The starting design is a 69-residue minibinder that rests its first and fourth helices against a largely helical surface of a bacterial L-2-amino-thiazoline-4-carboxylic acid hydrolase.

Target sequence: MRCGCFQGERLTTDAGTKSLKGLKKTLFTLPARMVFEMKILACTDDRLDIDFHYCPLVAAWQSQGATNERIAELCDIAMQGDRGIARSFGCKLELGETIANGYDKCEIRFKRLE

Starting binder: QIFRKEKEILLAEIKEEMIEAKNNEEAYAALKKKLSSYLDGESVEKVFEKLKDGNFMGAMLLFIHYLFQ

Modelled complex:
Amino acid sequence: MRCGCFQGERLTTDAGTKSLKGLKKTLFTLPARMVFEMKILACTDDRLDIDFHYCPLVAAWQSQGATNERIAELCDIAMQGDRGIARSFGCKLELGETIANGYDKCEIRFKRLE
Amino acid sequence: QIFRKEKEILLAEIKEEMIEAKNNEEAYAALKKKLSSYLDGESVEKVFEKLKDGNFMGAMLLFIHYLFQ
């Protein structure tokens, strides 16, 4: 149980507590926003709220015949790593509704830990 | 439309390969070779910096950024 912790530990040491405004600027670029049809609902020092209205990954997995259970598994596995990175930023990553679970959008929420 | 579908399939494959590469050196090397067929070496290295940090979302978003340049 050390490989993910080592990688997160290096990021934490280098970055300290990174700003959510910086995270938005560097990762949620125009091409990414267009591909996932993102809508940024809030971005403050304490929260970053993004809705993804399209997920090309889910669309591709569905077109290849993957079951809903498999698609959910793939999303959950990927999000475990991303939750660790969020914690290294002093944040919690929460999901609301997701396209993988049959909703119209993915609700992605970064919240500063209290 | 056809180009969109092919791109979506590629993104899904790359996401799965990023997950596999976390703890598998052979999968890591194969993914690096695959990304090099789409991006220049500098861009590939930046994507892998995110992946080495365990930032799967960042790695995928950065790949998309470079792919659609």
């Amino acid at each position: 149980m050390r490989c993910g912790c080592f990688q997160g530990e290096r990021l934490t040491t280098d970055a300290g507590t990174k700003s959510l405004k910086g995270l938005k600027k560097t990762l949620f670029t125009l091409p990414a926003r267009m591909v996932f049809e993102m809508k940024i609902l809030a971005c403050t020092d304490d929260r970053l709220d993004i809705d993804f209205h399209y997920c090309p990954l889910v669309a591709a997995w569905q077109s290849q015949g993957a079951t809903n259970e498999r698609i959910a598994e793939l999303c959950d596995i990927a999000m475990q790593g991303d939750r660790g990175i969020a914690r290294s930023f002093g944040c919690k990553l929460e999901l609301g509704e997701t396209i993988a679970n049959g909703y119209d959008k993915c609700e992605i929420r970064f919240k500063r830990l209290e | 439309q056809i180009f969109r579908k092919e791109k979506e399939i590629l993104l899904a494959e790359i996401k799965e390969e990023m997950i596999e590469a976390k703890n598998n050196e052979e999968a890591y090397a194969a993914l690096k070779k695959k990304l090099s067929s789409y991006l220049d070496g500098e861009s590939v290295e930046k994507v892998f910096e995110k992946l080495k940090d365990g930032n799967f979302m960042g790695a995928m978003l950065l790949f998309i950024h470079y792919l659609f340049q």

Helix 1 runs along target Y54, P56, L57 and W61, while helix 4 covers target L27, F28, V35 and F36 and meets D82. All structures and outcomes here are computed, not measured. Each variant mutates the baseline, the best binder so far.

## Variant 1

What does E16S/F56G/M57Q do? Binder E16 hydrogen-bonds to target W61, binder F56 and M57 make backbone hydrogen bonds to target D82, and M57 touches target F28.

Predicted affinity is far lower, with no reliable pose. Removing two hydrophobic side chains and shortening a hydrogen-bonding one may weaken both helices' grip.

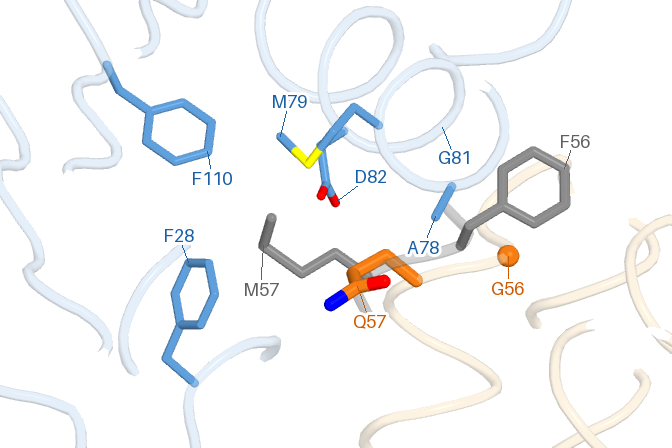
M57Q and F56G near target F28, A78 and D82, with old side chains gray, new ones orange and target residues blue. In every panel, a dashed line is a polar contact in that particular model; only those that persist from model to model count as bonds in the text.

## Variant 2

How does G58A fare, where the helix 4 glycine only grazes target L27?

It brings a predicted gain and is kept. Binder A58 packs against target L27 and makes a backbone hydrogen bond to D82, while binder M57 reaches target M79. The methyl group probably fills a small gap and steadies the helix.

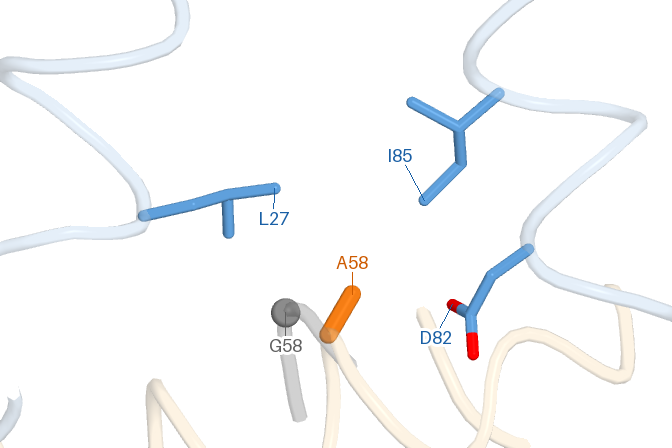
G58A beside target L27, D82 and I85.

## Variant 3

What follows from K5S/L11M/F56K? Binder K5 skims target S63, while binder L11 and F56 lie against target P56 and A78, respectively.

The predicted loss is large, and the binder cannot be placed confidently. A charge at hydrophobic position 56 is one plausible cause.

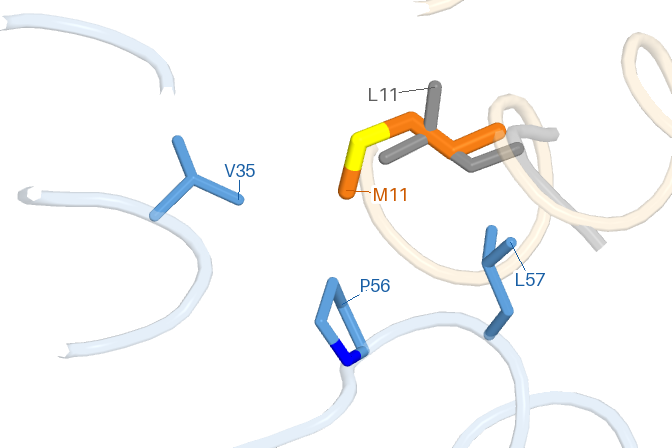
L11M near target V35, P56 and L57.

## Variant 4

Does K22F matter, at a helix 1 position without lasting target contact?

It scores level with the baseline and is not kept. The phenylalanine finds no partner either.

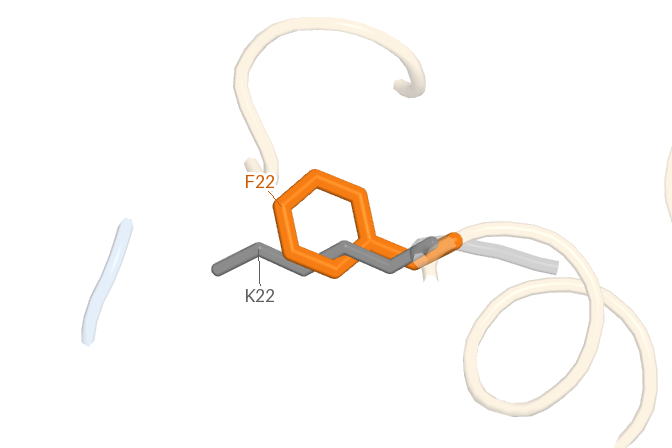
K22F, with no target residue nearby.

## Variant 5

What about K46R/L62I/F68L? Binder K46 has no stable contact, L62 touches target L27, and binder F68 covers target P31 and V35.

The trio is predicted to stabilize the complex and becomes the baseline. Binder L68 keeps target V35, while binder R46 and I62 lack steady partners. Binder Q1 gains target E37 and Y54, and binder I2 gains target M34, though binder M57 loses target M79 and D82. A better-seated N-terminus may explain the gain, but no single mutation can be credited.

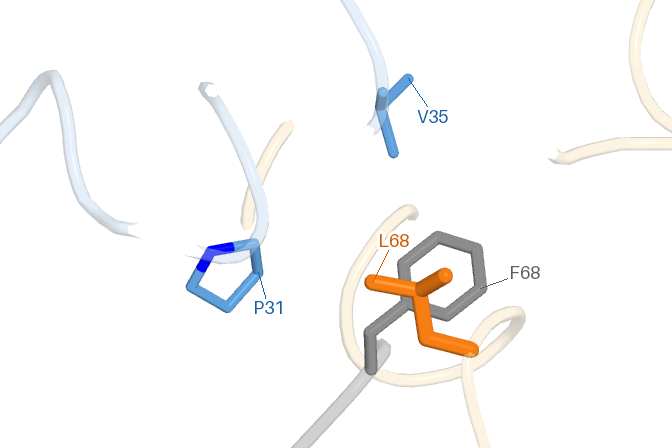
F68L beside target P31 and V35.

## Variant 6

What happens with E8N, where the helix 1 glutamate hydrogen-bonds to target Y54 and packs against Y54 and P56?

It scores far below the baseline. Asparagine retains the hydrogen bond and the P56 contact but loses the packing against Y54. Glutamate's length or charge therefore seems important.

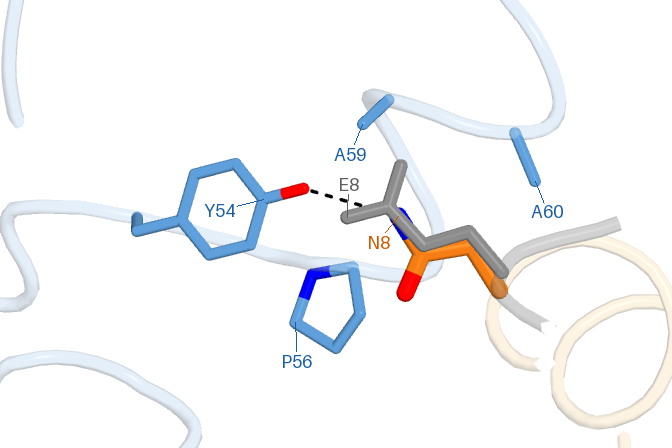
E8N beside target Y54 and P56.

## Variant 7

Does D53E make a difference, given that this helix 3 aspartate has no regular target partner?

Predicted affinity is about unchanged, and the baseline stays. The longer side chain reaches target Q7, apparently to little effect.

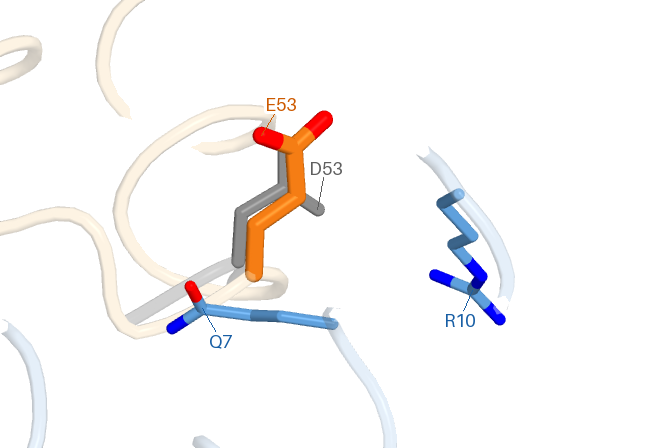
D53E near target Q7 and R10.

## Variant 8

How does F3M/K5Y/E8R turn out? Binder F3 touches target V35, binder K5 brushes target A59 and S63, and binder E8 holds target Y54 and P56.

A large predicted loss follows, with no dependable pose. Given E8N, replacing the glutamate is a likely contributor.

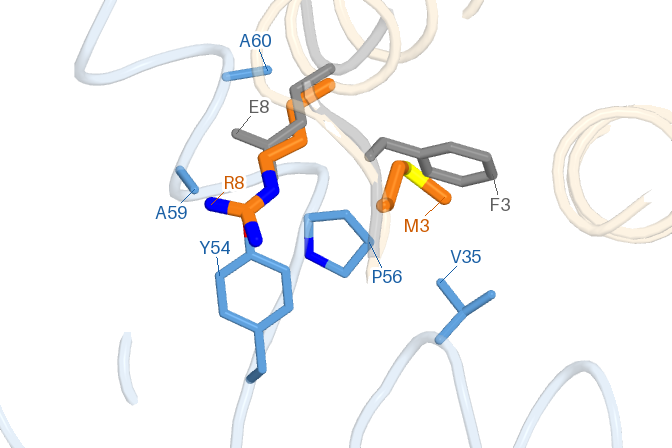
E8R and F3M near target V35, Y54 and P56.

## Variant 9

What comes of K15M/D53E/N55G? Binder K15 lies on target L57 and W61, binder D53 has no steady contact, and binder N55, in a loop, touches target I85.

Predicted affinity is higher, and all three carry forward. Binder M15 keeps both partners and adds target A78, while binder E53 and G55 make only glancing contacts. Binder F56 gains target I77, though binder E16 loses target L74 and a salt bridge to R70. Methionine plausibly suits this hydrophobic patch better than lysine. D53E alone was neutral, but the glycine may contribute.

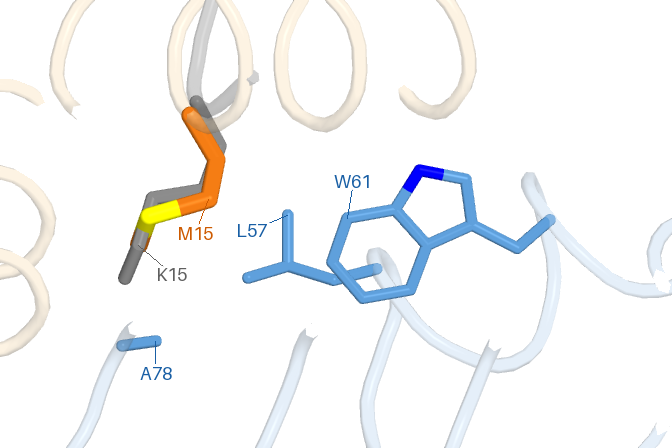
K15M beside target L57, W61 and A78.

## Variant 10

What is the effect of Q1L/E8A/I62E? Binder Q1 contacts target E37 and Y54, binder E8 holds target Y54 and P56, and binder I62 now touches target L27.

The set is predicted to destabilize the complex greatly. Of those contacts only the one to P56 survives. New salt bridges from binder R4 and E53 to target E37 and R10 apparently cannot compensate, and losing E8 is again a suspect.

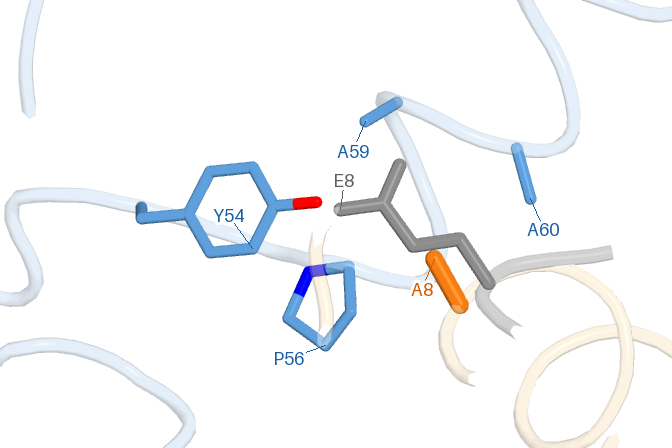
E8A near target Y54 and P56.

## Variant 11

How does K22F behave on the present baseline, where the lysine still lacks a target partner?

There is no clear predicted change, so it is left out. The ring again makes no lasting contact, suggesting a position outside the interface.

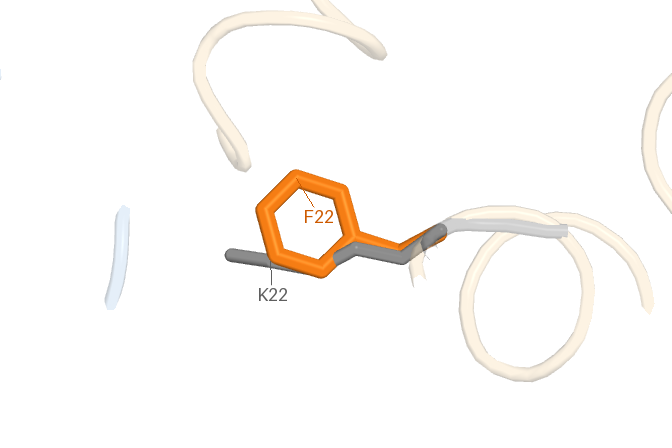
K22F, with no target residue close enough to draw.

## Variant 12

What does L61Y do, where the helix 4 leucine nestles against target L27, F28 and F36?

It scores about even with the baseline, and leucine stays. Tyrosine keeps those partners and adds target A32, M38 and F52. The cost of burying its hydroxyl may offset the extra packing.

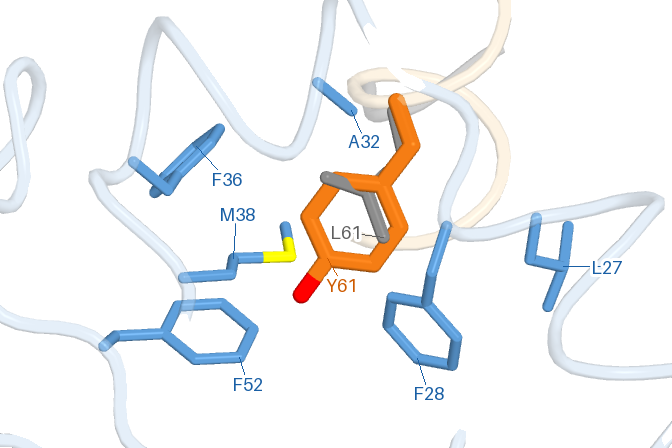
L61Y among target L27, F28, A32, F36, M38 and F52.

## Variant 13

How does Q1W/I9F/E16W compare? Binder Q1 contacts target E37 and Y54, binder I9 skims target A60, S63 and Q64, and binder E16 hydrogen-bonds to target W61.

Predicted affinity is lower. Binder F9 settles onto its three neighbours, but W1 has no stable contact and W16 trades target W61 for L74. Lost hydrogen bonds may outweigh the added packing.

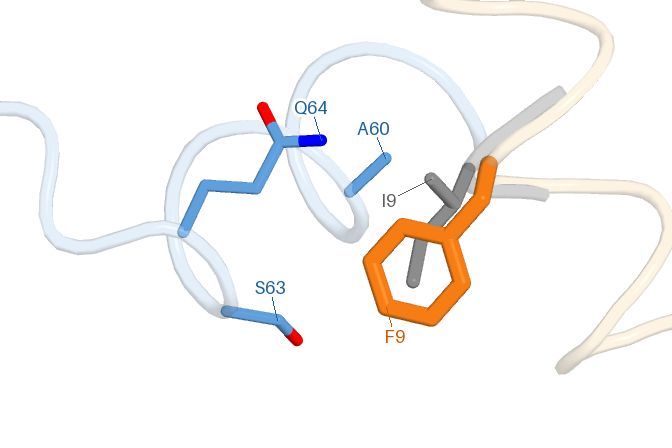
I9F beside target A60, S63 and Q64.

## Variant 14

Where does I2Q/E8F/A58Y lead? Binder I2 touches target M34 and V35, binder E8 holds target Y54 and P56, and binder A58 meets target L27 and D82.

The result is a large predicted loss. The pose shifts: binder Q2 loses contact, F8 trades target Y54 for V35, and binder Y58 lies against target L11 and I85. Tyrosine may be too bulky for the alanine's niche, compounding the loss of E8.

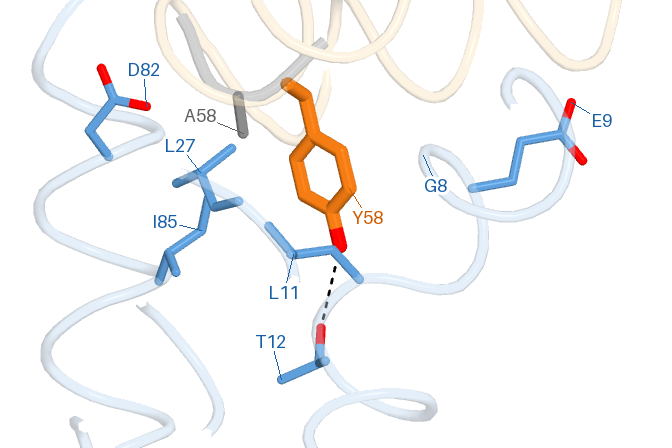
A58Y near target L11, L27, D82 and I85.

## Variant 15

What happens with K5Q/E16W/L61A? Binder K5 grazes target S63, binder E16 bonds to target W61, and binder L61 sits on target L27, F28 and F36.

It scores far below the baseline and has no trustworthy pose. Alanine probably leaves the hydrophobic pocket underfilled, although E16W may also cost something.

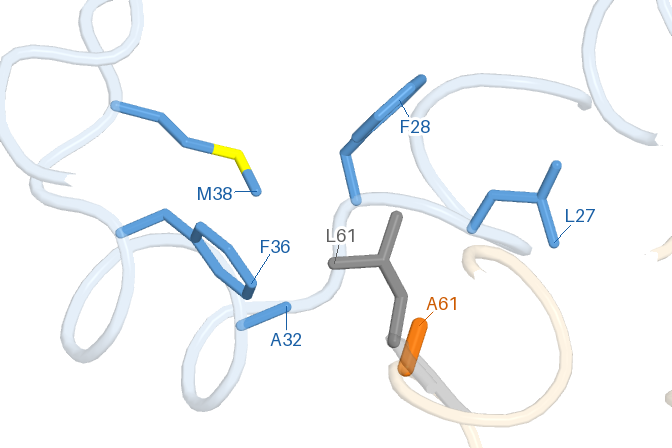
L61A near target L27, F28 and F36.

## Variant 16

How does Q1R/K5Y/G54A fare? Binder Q1 contacts target E37 and Y54, binder K5 brushes target S63, and binder G54 skims target G81 and D82.

It is predicted to destabilize the complex. Yet binder R1 forms a salt bridge with target E37, binder Y5 hydrogen-bonds to target S63, and binder A54 touches target I85. These contacts do not explain the loss, though the loop may need glycine's flexibility.

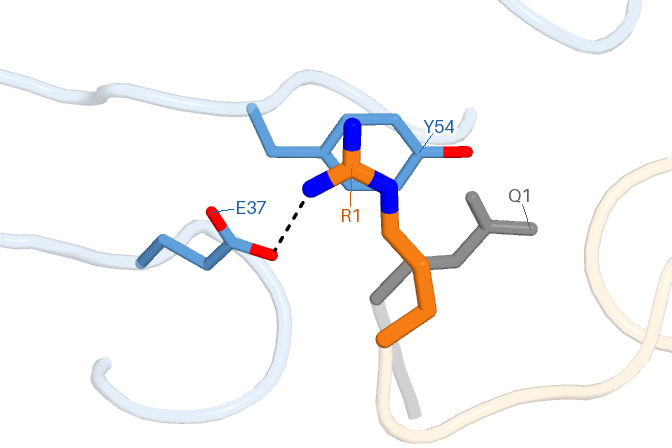
Q1R beside target E37 and Y54.

## Variant 17

What does A12M/E53K/F56M change? Binder A12 rests on target L57 and W61, binder E53 grazes target I85, and binder F56 covers target I77 and A78.

Predicted affinity holds roughly steady, and the baseline stands. Binder M12 meets target A60, W61 and Q64, binder K53 packs against target I85, and binder M56 keeps target A78 and adds a backbone hydrogen bond to D82. Contacts lost at binder Q1 and I2 may cancel any benefit.

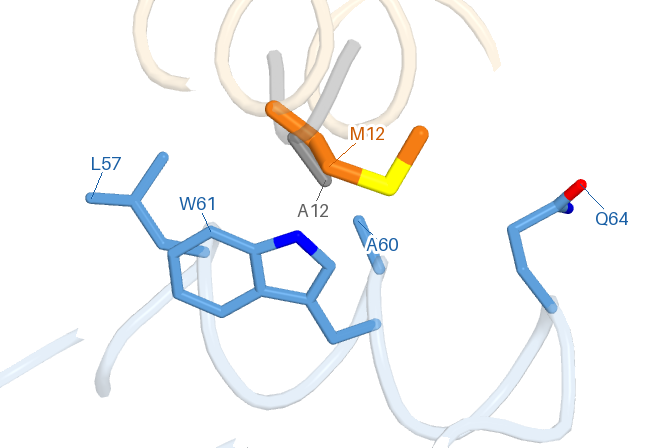
A12M near target L57, A60, W61 and Q64.

## What the target wants

The best design is variant 9, which carries K15M/K46R/D53E/N55G/G58A/L62I/F68L and has a confidently modelled interface and far higher predicted affinity than the start.

Final binder: QIFRKEKEILLAEIMEEMIEAKNNEEAYAALKKKLSSYLDGESVERVFEKLKEGGFMAAMLIFIHYLLQ

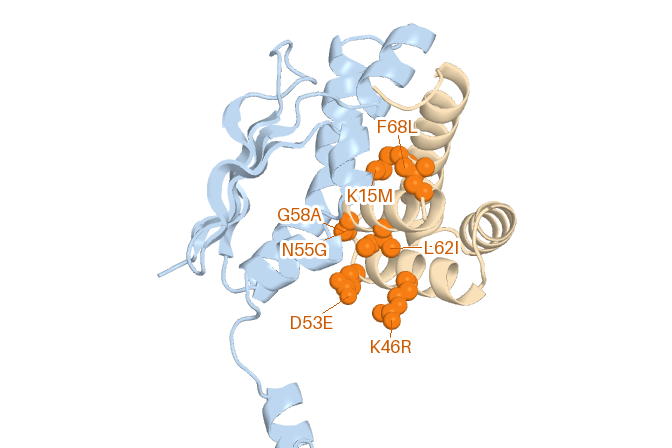
The final complex, with the target pale blue, the binder pale orange and mutated side chains as orange spheres.

On binder helix 1, the predictions favor glutamate at 8 against target Y54 and P56, with methionine at 15 and a hydrogen-bonding glutamate at 16 against target W61. On helix 4, they favor hydrophobic side chains at 56 and 57 near target A78, a small alanine at 58 by target L27 and D82, and leucine or tyrosine at 61 against target F28 and F36. Binder Q1 and a hydrophobic I2 appear to secure the N-terminus.

The clearest thing to avoid is replacing binder E8. Combined mutations also argue, less directly, against glycine or lysine at 56, bulk at 58, alanine at 61 and tryptophan at 16. Extra contacts alone do not ensure a predicted gain.